Interviewer: The target is an acyl carrier protein from Bacteroidota: MEIKEFIEKFAEIFDETDASTLTPETKFREIDEWSSISALGVIALADEEFDVELSGSELRQVNTIQELYNLISSK

The starting binder is a nanobody, numbered sequentially along its chain: QVQLVESGGGLVQAGGSLRLSCAASGSISSIVTMGWYRQAPGKQRELVAVIILGRITRYADSVEGRSTISSDNAKNTVYLQLSSLKPEDTAVYYCNAKAVADAETLSLVDYWGQGTQVTVSS

A model of the two together, with the target as the first chain:
Amino acid sequence: MEIKEFIEKFAEIFDETDASTLTPETKFREIDEWSSISALGVIALADEEFDVELSGSELRQVNTIQELYNLISSK
Amino acid sequence: QVQLVESGGGLVQAGGSLRLSCAASGSISSIVTMGWYRQAPGKQRELVAVIILGRITRYADSVEGRSTISSDNAKNTVYLQLSSLKPEDTAVYYCNAKAVADAETLSLVDYWGQGTQVTVSS
Repeated sequence: MEIKEFIEKFAEIFDETDASTLTPETKFREIDEWSSISALGVIALADEEFDVELSGSELRQVNTIQELYNLISSK
Repeated sequence: QVQLVESGGGLVQAGGSLRLSCAASGSISSIVTMGWYRQAPGKQRELVAVIILGRITRYADSVEGRSTISSDNAKNTVYLQLSSLKPEDTAVYYCNAKAVADAETLSLVDYWGQGTQVTVSS
């Protein structure tokens, strides 16, 4: 999966944040809608869409959408 | 805390359609995903469809293009519409929910319904 497609999937976690406002350099915790629900949504997305088990501690190790993409892709 | 009740299973001819329902009760505000899994005799339980946060849907390849998962938040109910049914779709279908176990560690816990039998005759 290409990063552009990943960004589109990632943006679906949010009600009001559009994929067009996001880039690989976006620090995802700085998105206004970011919350513990968003974090759980990312973990669920990794599991269901990518068959990747992503832990909370692994998620804490990355800050940008590019880093998140690389982490999920490497597993 | 989360209870799941499936309905809508039964006997159907190949090429037919069914709509499965799963009603959730209890601590429903903690639910992150809901979905459907199925298990045929002697086989492992497998994903059919899942909906994440009421928005993000995913389907197993075996039902892609023949199924639709949807939610009715007012009734706390998730539906699976299956069409173009095949004998290979015969299984017990289980509703699943993943709910928050620990928000600090970002962990989820599974809840399962009792299952509903779908039988597709040729």

How does it sit?

Designer: Its CDR3 residues V100, L106 and L108, with V32 of CDR1, gather around L40 on a target helix. In CDR2, V50, I52 and R58 lie against target E48, L53 and I56 meet target I13, and R55 pairs with target D15. All structures and binding effects here are computed estimates, untested by experiment.

Interviewer: Each step edits the template, the best design so far. What about L106→M with S107→I in CDR3?

Designer: The pair ranks better and becomes the template. M106 keeps leucine's contacts with target A39, L40, I43 and G56. I107 reaches target E53 and S55, whereas serine only grazed L40. Binder K98 also gains a salt bridge to target D47, and binder R58 one to E12. The added nonpolar surface may help, though neither edit is tested alone.

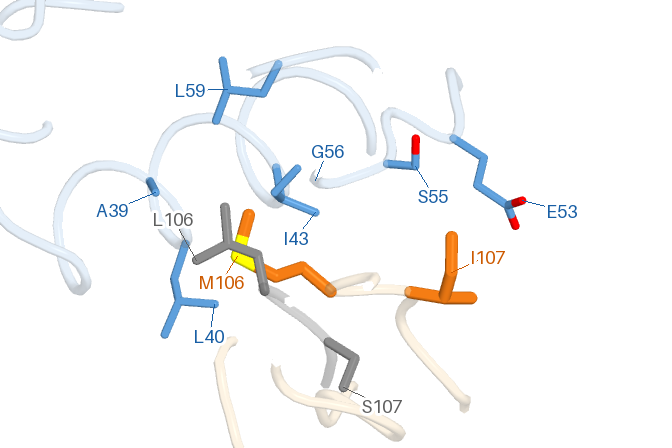
L106→M and S107→I near target A39, L40, I43, E53, S55 and G56, with old side chains gray, new ones orange and target residues blue. The close-ups each come from a single predicted structure, whose polar contacts are dashed; the description keeps to bonds found in a majority of the models.

Interviewer: And R58→P with M106→V?

Designer: They rank far worse, with no reliable placement of the binder. R58 had salt bridges to target E12 and E49. Proline removes that charge and constrains the backbone, while valine may be too short for methionine's site.

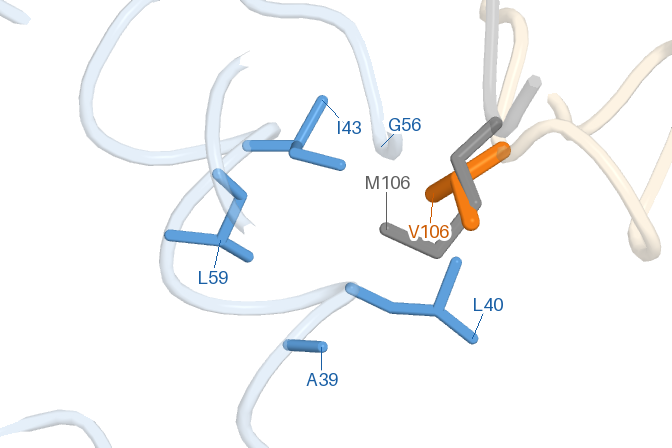
M106→V beside target A39, L40, I43 and G56.

Interviewer: What happens with I52→R and T105→P?

Designer: Binding is predicted to be severely impaired, and the pose is uncertain. Binder I52 lay against target E48, where a long arginine may not fit despite its complementary charge. T105 shared a backbone hydrogen bond with target G56, which proline, lacking an amide hydrogen, could disturb.

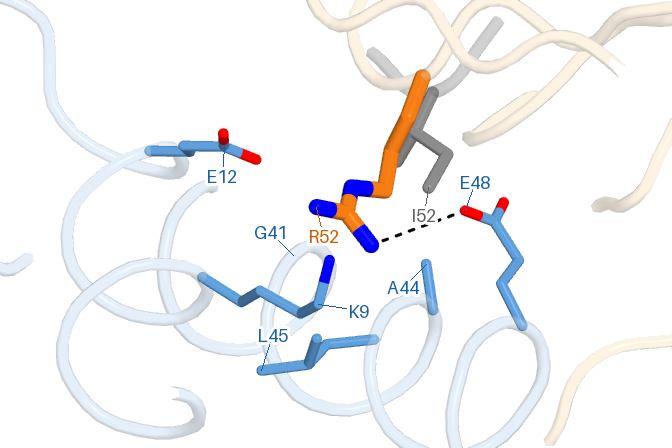
I52→R near target E12, A44, L45 and E48.

Interviewer: Suppose CDR3 takes E104→T and T105→I.

Designer: That is computed to be strongly unfavorable. Position 104 only brushes the target either way, but I105 loses the backbone hydrogen bond to target G56, and neighboring I107 leaves target E53 and S55. The loop seems to settle differently.

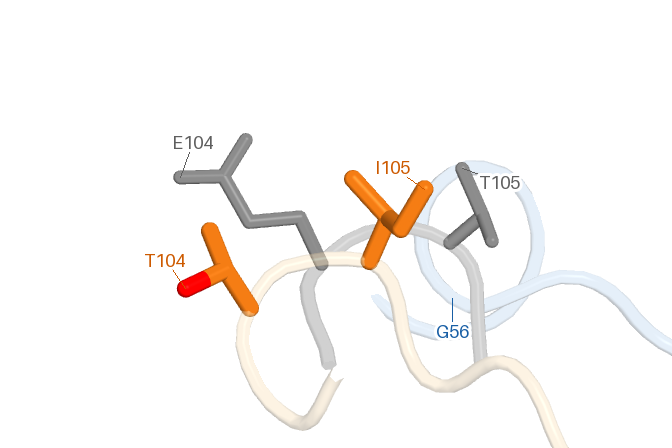
E104→T and T105→I beside target G56.

Interviewer: How about K98→R with I107→S?

Designer: This ranks much worse. R98 keeps lysine's salt bridge to target D47 and adds one to E48, but S107 has no lasting contact where isoleucine met target E53 and S55. That loss may outweigh the extra pairing, or arginine may itself fit poorly.

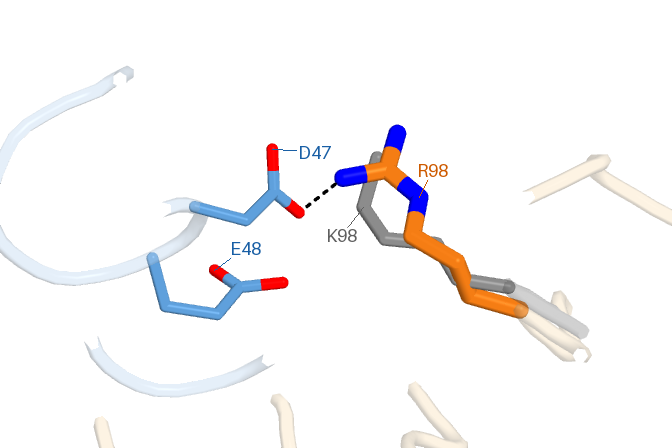
K98→R beside target D47 and E48.

Interviewer: What do R55→L, K98→A and M106→W do together?

Designer: They are predicted to impair binding greatly, and no dependable pose emerges. The binder gives up the side chains that paired with target D15 and D47, and tryptophan may crowd the site beside target I43.

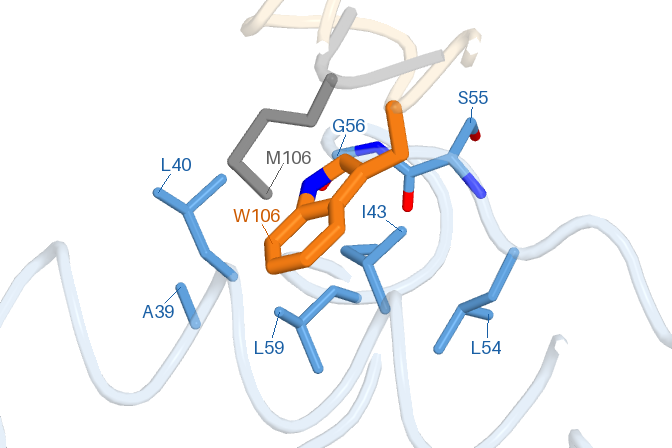
M106→W, laid onto the earlier design's pose, near target A39, L40, I43 and G56.

Interviewer: And R55→W with V100→P?

Designer: This step is computed to be favorable, so both edits enter the template. W55 retains a hydrogen bond to the backbone of target E12, while arginine's links to I13 and D15 disappear. P100 rests on target L40, which valine had only skimmed, and may stiffen CDR3. The D15 salt bridge appears dispensable in this combination.

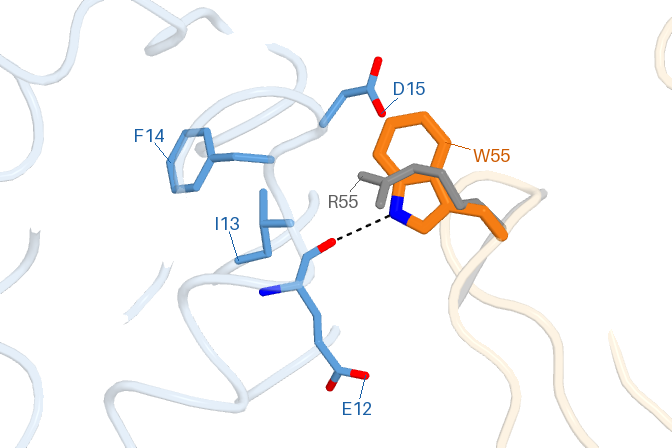
R55→W beside target E12, I13, F14 and D15.

Interviewer: What about I107→L and L108→F?

Designer: They rank worse. L107 keeps isoleucine's contacts with target E53 and S55. F108 stays on target I43 but trades D47 for A44, which binder V32 stops touching. The rigid ring may crowd its neighbors.

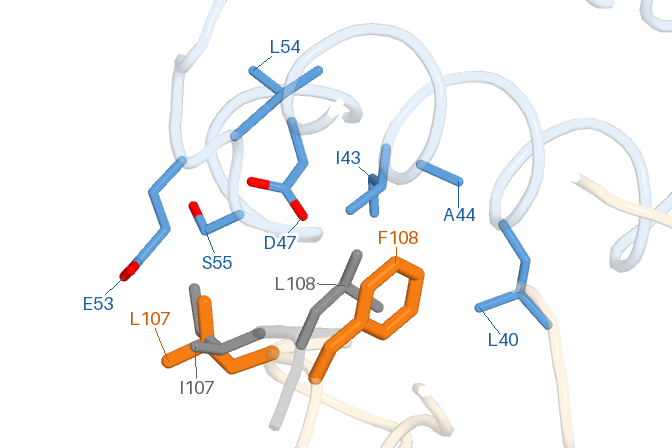
I107→L and L108→F near target I43, A44, D47, E53 and S55.

Interviewer: How do L53→I and M106→H fare?

Designer: The combination is computed to be highly unfavorable. Binder I53 adds target I13 and I37 to leucine's contact with G41, but H106 loses target A39. A polar ring plausibly suits this greasy patch less than methionine does.

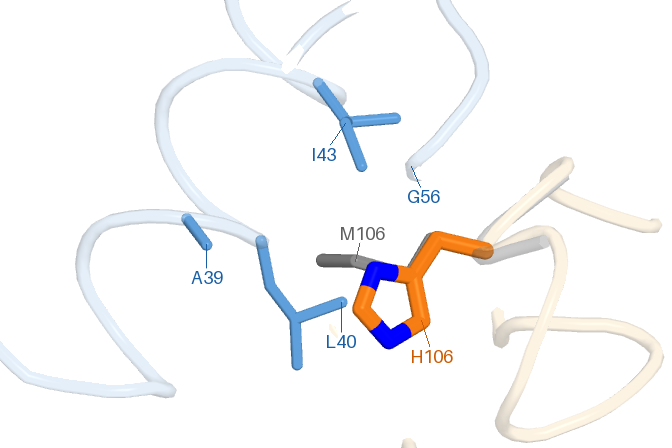
M106→H beside target A39, L40, I43 and G56.

Interviewer: Suppose CDR2 takes V50→L and I56→L.

Designer: The design ranks far worse. Binder L50 still meets target E48, but L56 keeps only E12 of isoleucine's two partners, losing I13. Binder W55 also loses its hydrogen bond. Side-chain shape seems to matter here, since both positions stay hydrophobic.

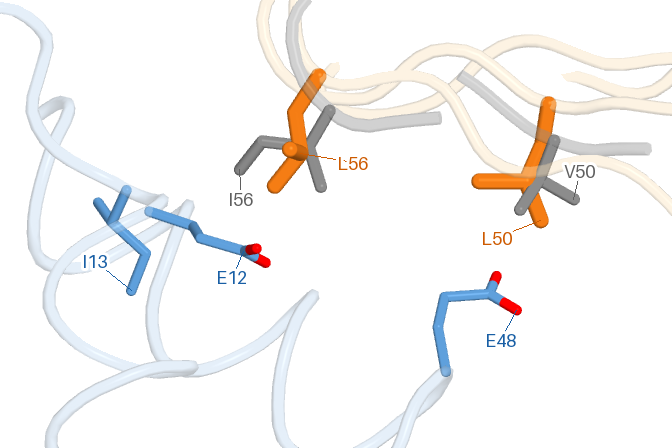
V50→L and I56→L near target E12, I13 and E48.

Interviewer: And L53→W with K98→R?

Designer: A large loss of binding is predicted, with no trustworthy pose. Binder L53 sat against target G41, where tryptophan may lack room. Arginine keeps the charge that K98 offered target D47, though this is its second appearance in a poorly ranked pair.

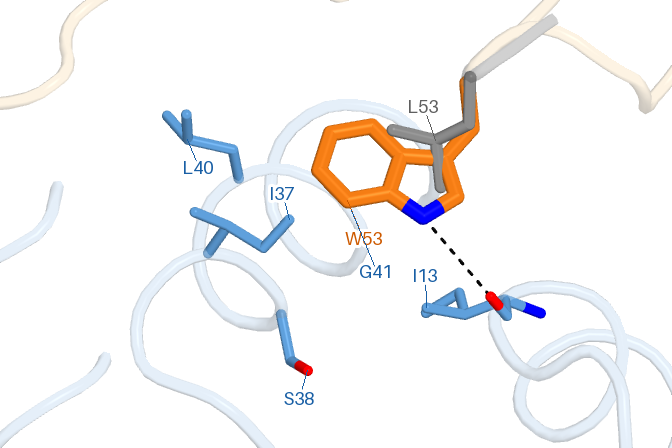
L53→W near target I13, I37, L40 and G41.

Interviewer: What comes of M106→L and I107→R?

Designer: They are computed to be unfavorable. L106 holds target L40 and I43 but misses methionine's A39 and G56. R107 forms a salt bridge with target E53 and loses S55. An exposed ion pair competes with water, so it may not repay the lost packing.

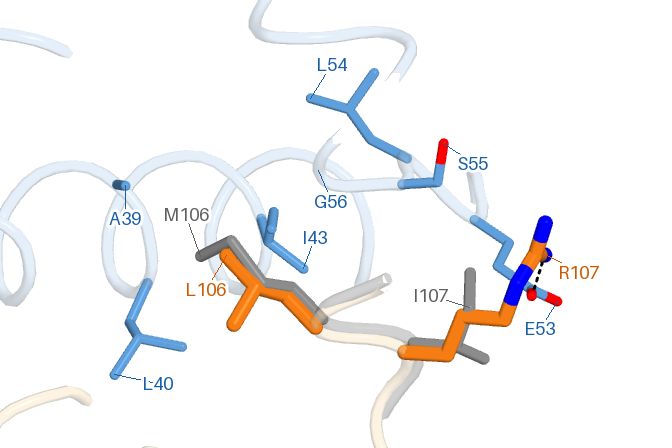
M106→L and I107→R near target A39, L40, I43, E53, S55 and G56.

Interviewer: What about I28→V, A103→M and L108→M?

Designer: These are predicted to improve binding, and all three join the template. CDR1 position 28 has no persistent contact before or after. M103 reaches target L40, which alanine did not, and M108 keeps target I43 while exchanging D47 for L40. Binder K98 switches from target D47 to E48, which binder T33 now touches too. Flexible methionines enclosing L40 are a plausible reason, though the edits cannot be separated.

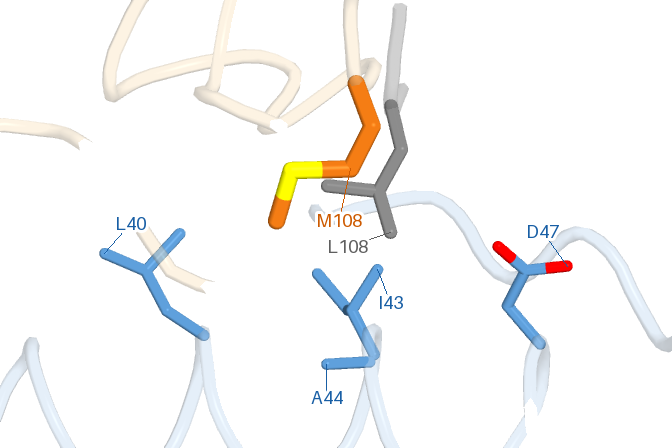
L108→M beside target L40, I43, A44 and D47.

Interviewer: How about V32→P, L53→F and R58→Y?

Designer: That ranks far worse, and the docking is unreliable. V32 touched target L40, L53 met G41, and R58 paired with E12 and E49. Proline may distort CDR1, phenylalanine adds bulk, and tyrosine cannot form those salt bridges.

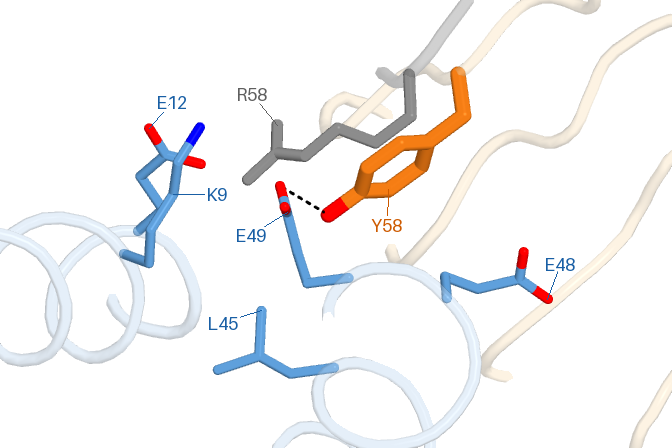
R58→Y near target K9, E12, E48 and E49.

Interviewer: And I52→L with W55→Q?

Designer: Binding is predicted to be heavily impaired. Binder L52 keeps target A44 but swaps E48 for L45. Q55 hydrogen-bonds to target D15 instead of the E12 backbone, and binder R58 loses its E12 salt bridge. CDR2 appears to shift away from E12.

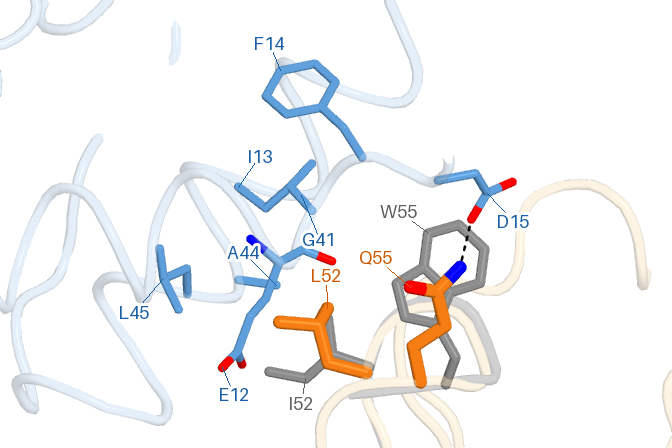
I52→L and W55→Q near target E12, D15, A44 and L45.

Interviewer: What do V50→N and T105→Y bring?

Designer: They are computed to be very unfavorable. N50 replaces valine's packing against target E48 with a hydrogen bond, and Y105 preserves the backbone bond to target G56. Binder T33 loses E48 and binder I52 loses A44. Burying a polar amide may be costly, but the contacts do not clearly explain so large a drop.

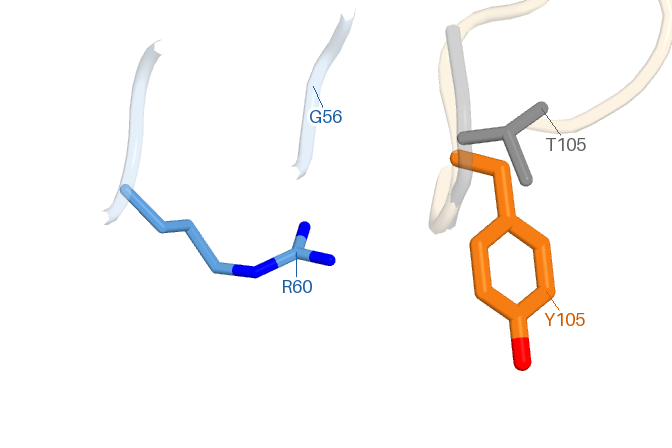
T105→Y beside target G56 and R60.

Interviewer: And I56→F, R58→H and M108→V?

Designer: They rank much worse, leaving the pose unresolved. Phenylalanine adds bulk where binder I56 met target E12 and I13. Histidine is shorter than arginine and mostly neutral, so probably cannot pair with target E12 and E49. Valine shortens the reach toward target L40 and I43.

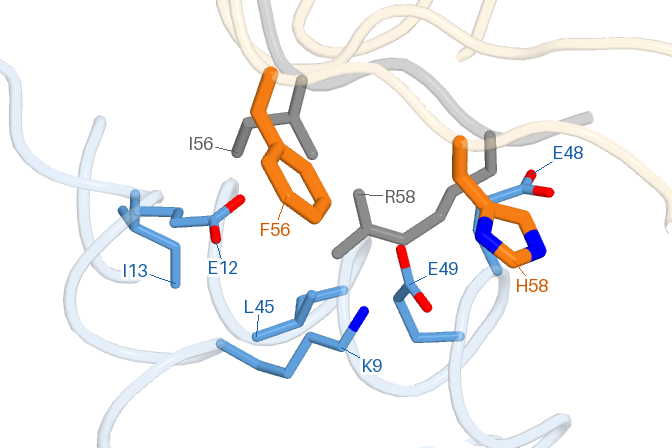
I56→F and R58→H near target K9, E12, I13, E48 and E49.

Interviewer: Which design is best overall?

Designer: The template carrying I28→V, R55→W, V100→P, A103→M, L106→M, S107→I and L108→M. It ranks far better than the start, with a confidently predicted interface: QVQLVESGGGLVQAGGSLRLSCAASGSVSSIVTMGWYRQAPGKQRELVAVIILGWITRYADSVEGRSTISSDNAKNTVYLQLSSLKPEDTAVYYCNAKAPADMETMIMVDYWGQGTQVTVSS

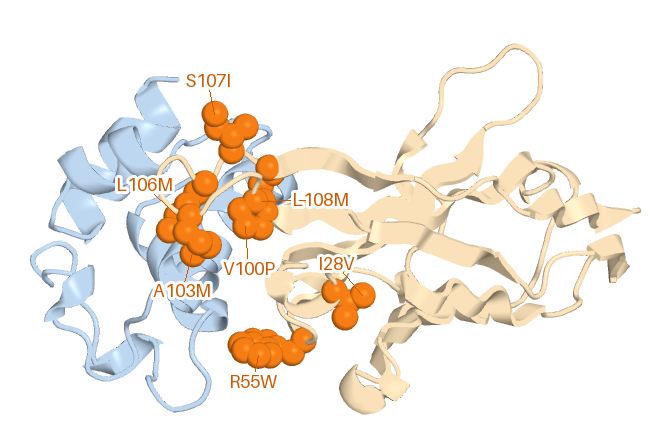
The final complex, with the target pale blue, the binder pale orange and side chains that differ from the start as orange spheres.

Interviewer: What does this target want from a binder?

Designer: The predictions favor nonpolar cover over target L40 and I43, supplied by binder V32, P100 and methionines at 103, 106 and 108, with T105 bonded to the backbone of target G56. Isoleucine is preferred at binder 107, although it ends without a steady contact.

They also favor compact aliphatic side chains at binder 50, 52, 53 and 56, against target E48, A44, G41 and I13, and W55 bonded to the target's E12 backbone. Positive charge belongs at binder K98, facing target D47 or E48, and R58, facing E12 and E49.

Because the edits come in groups, the cautions are tentative: avoid rings at binder 53, 56, 106 and 108, losing the charge at 58, and giving up close packing for a new salt bridge or hydrogen bond.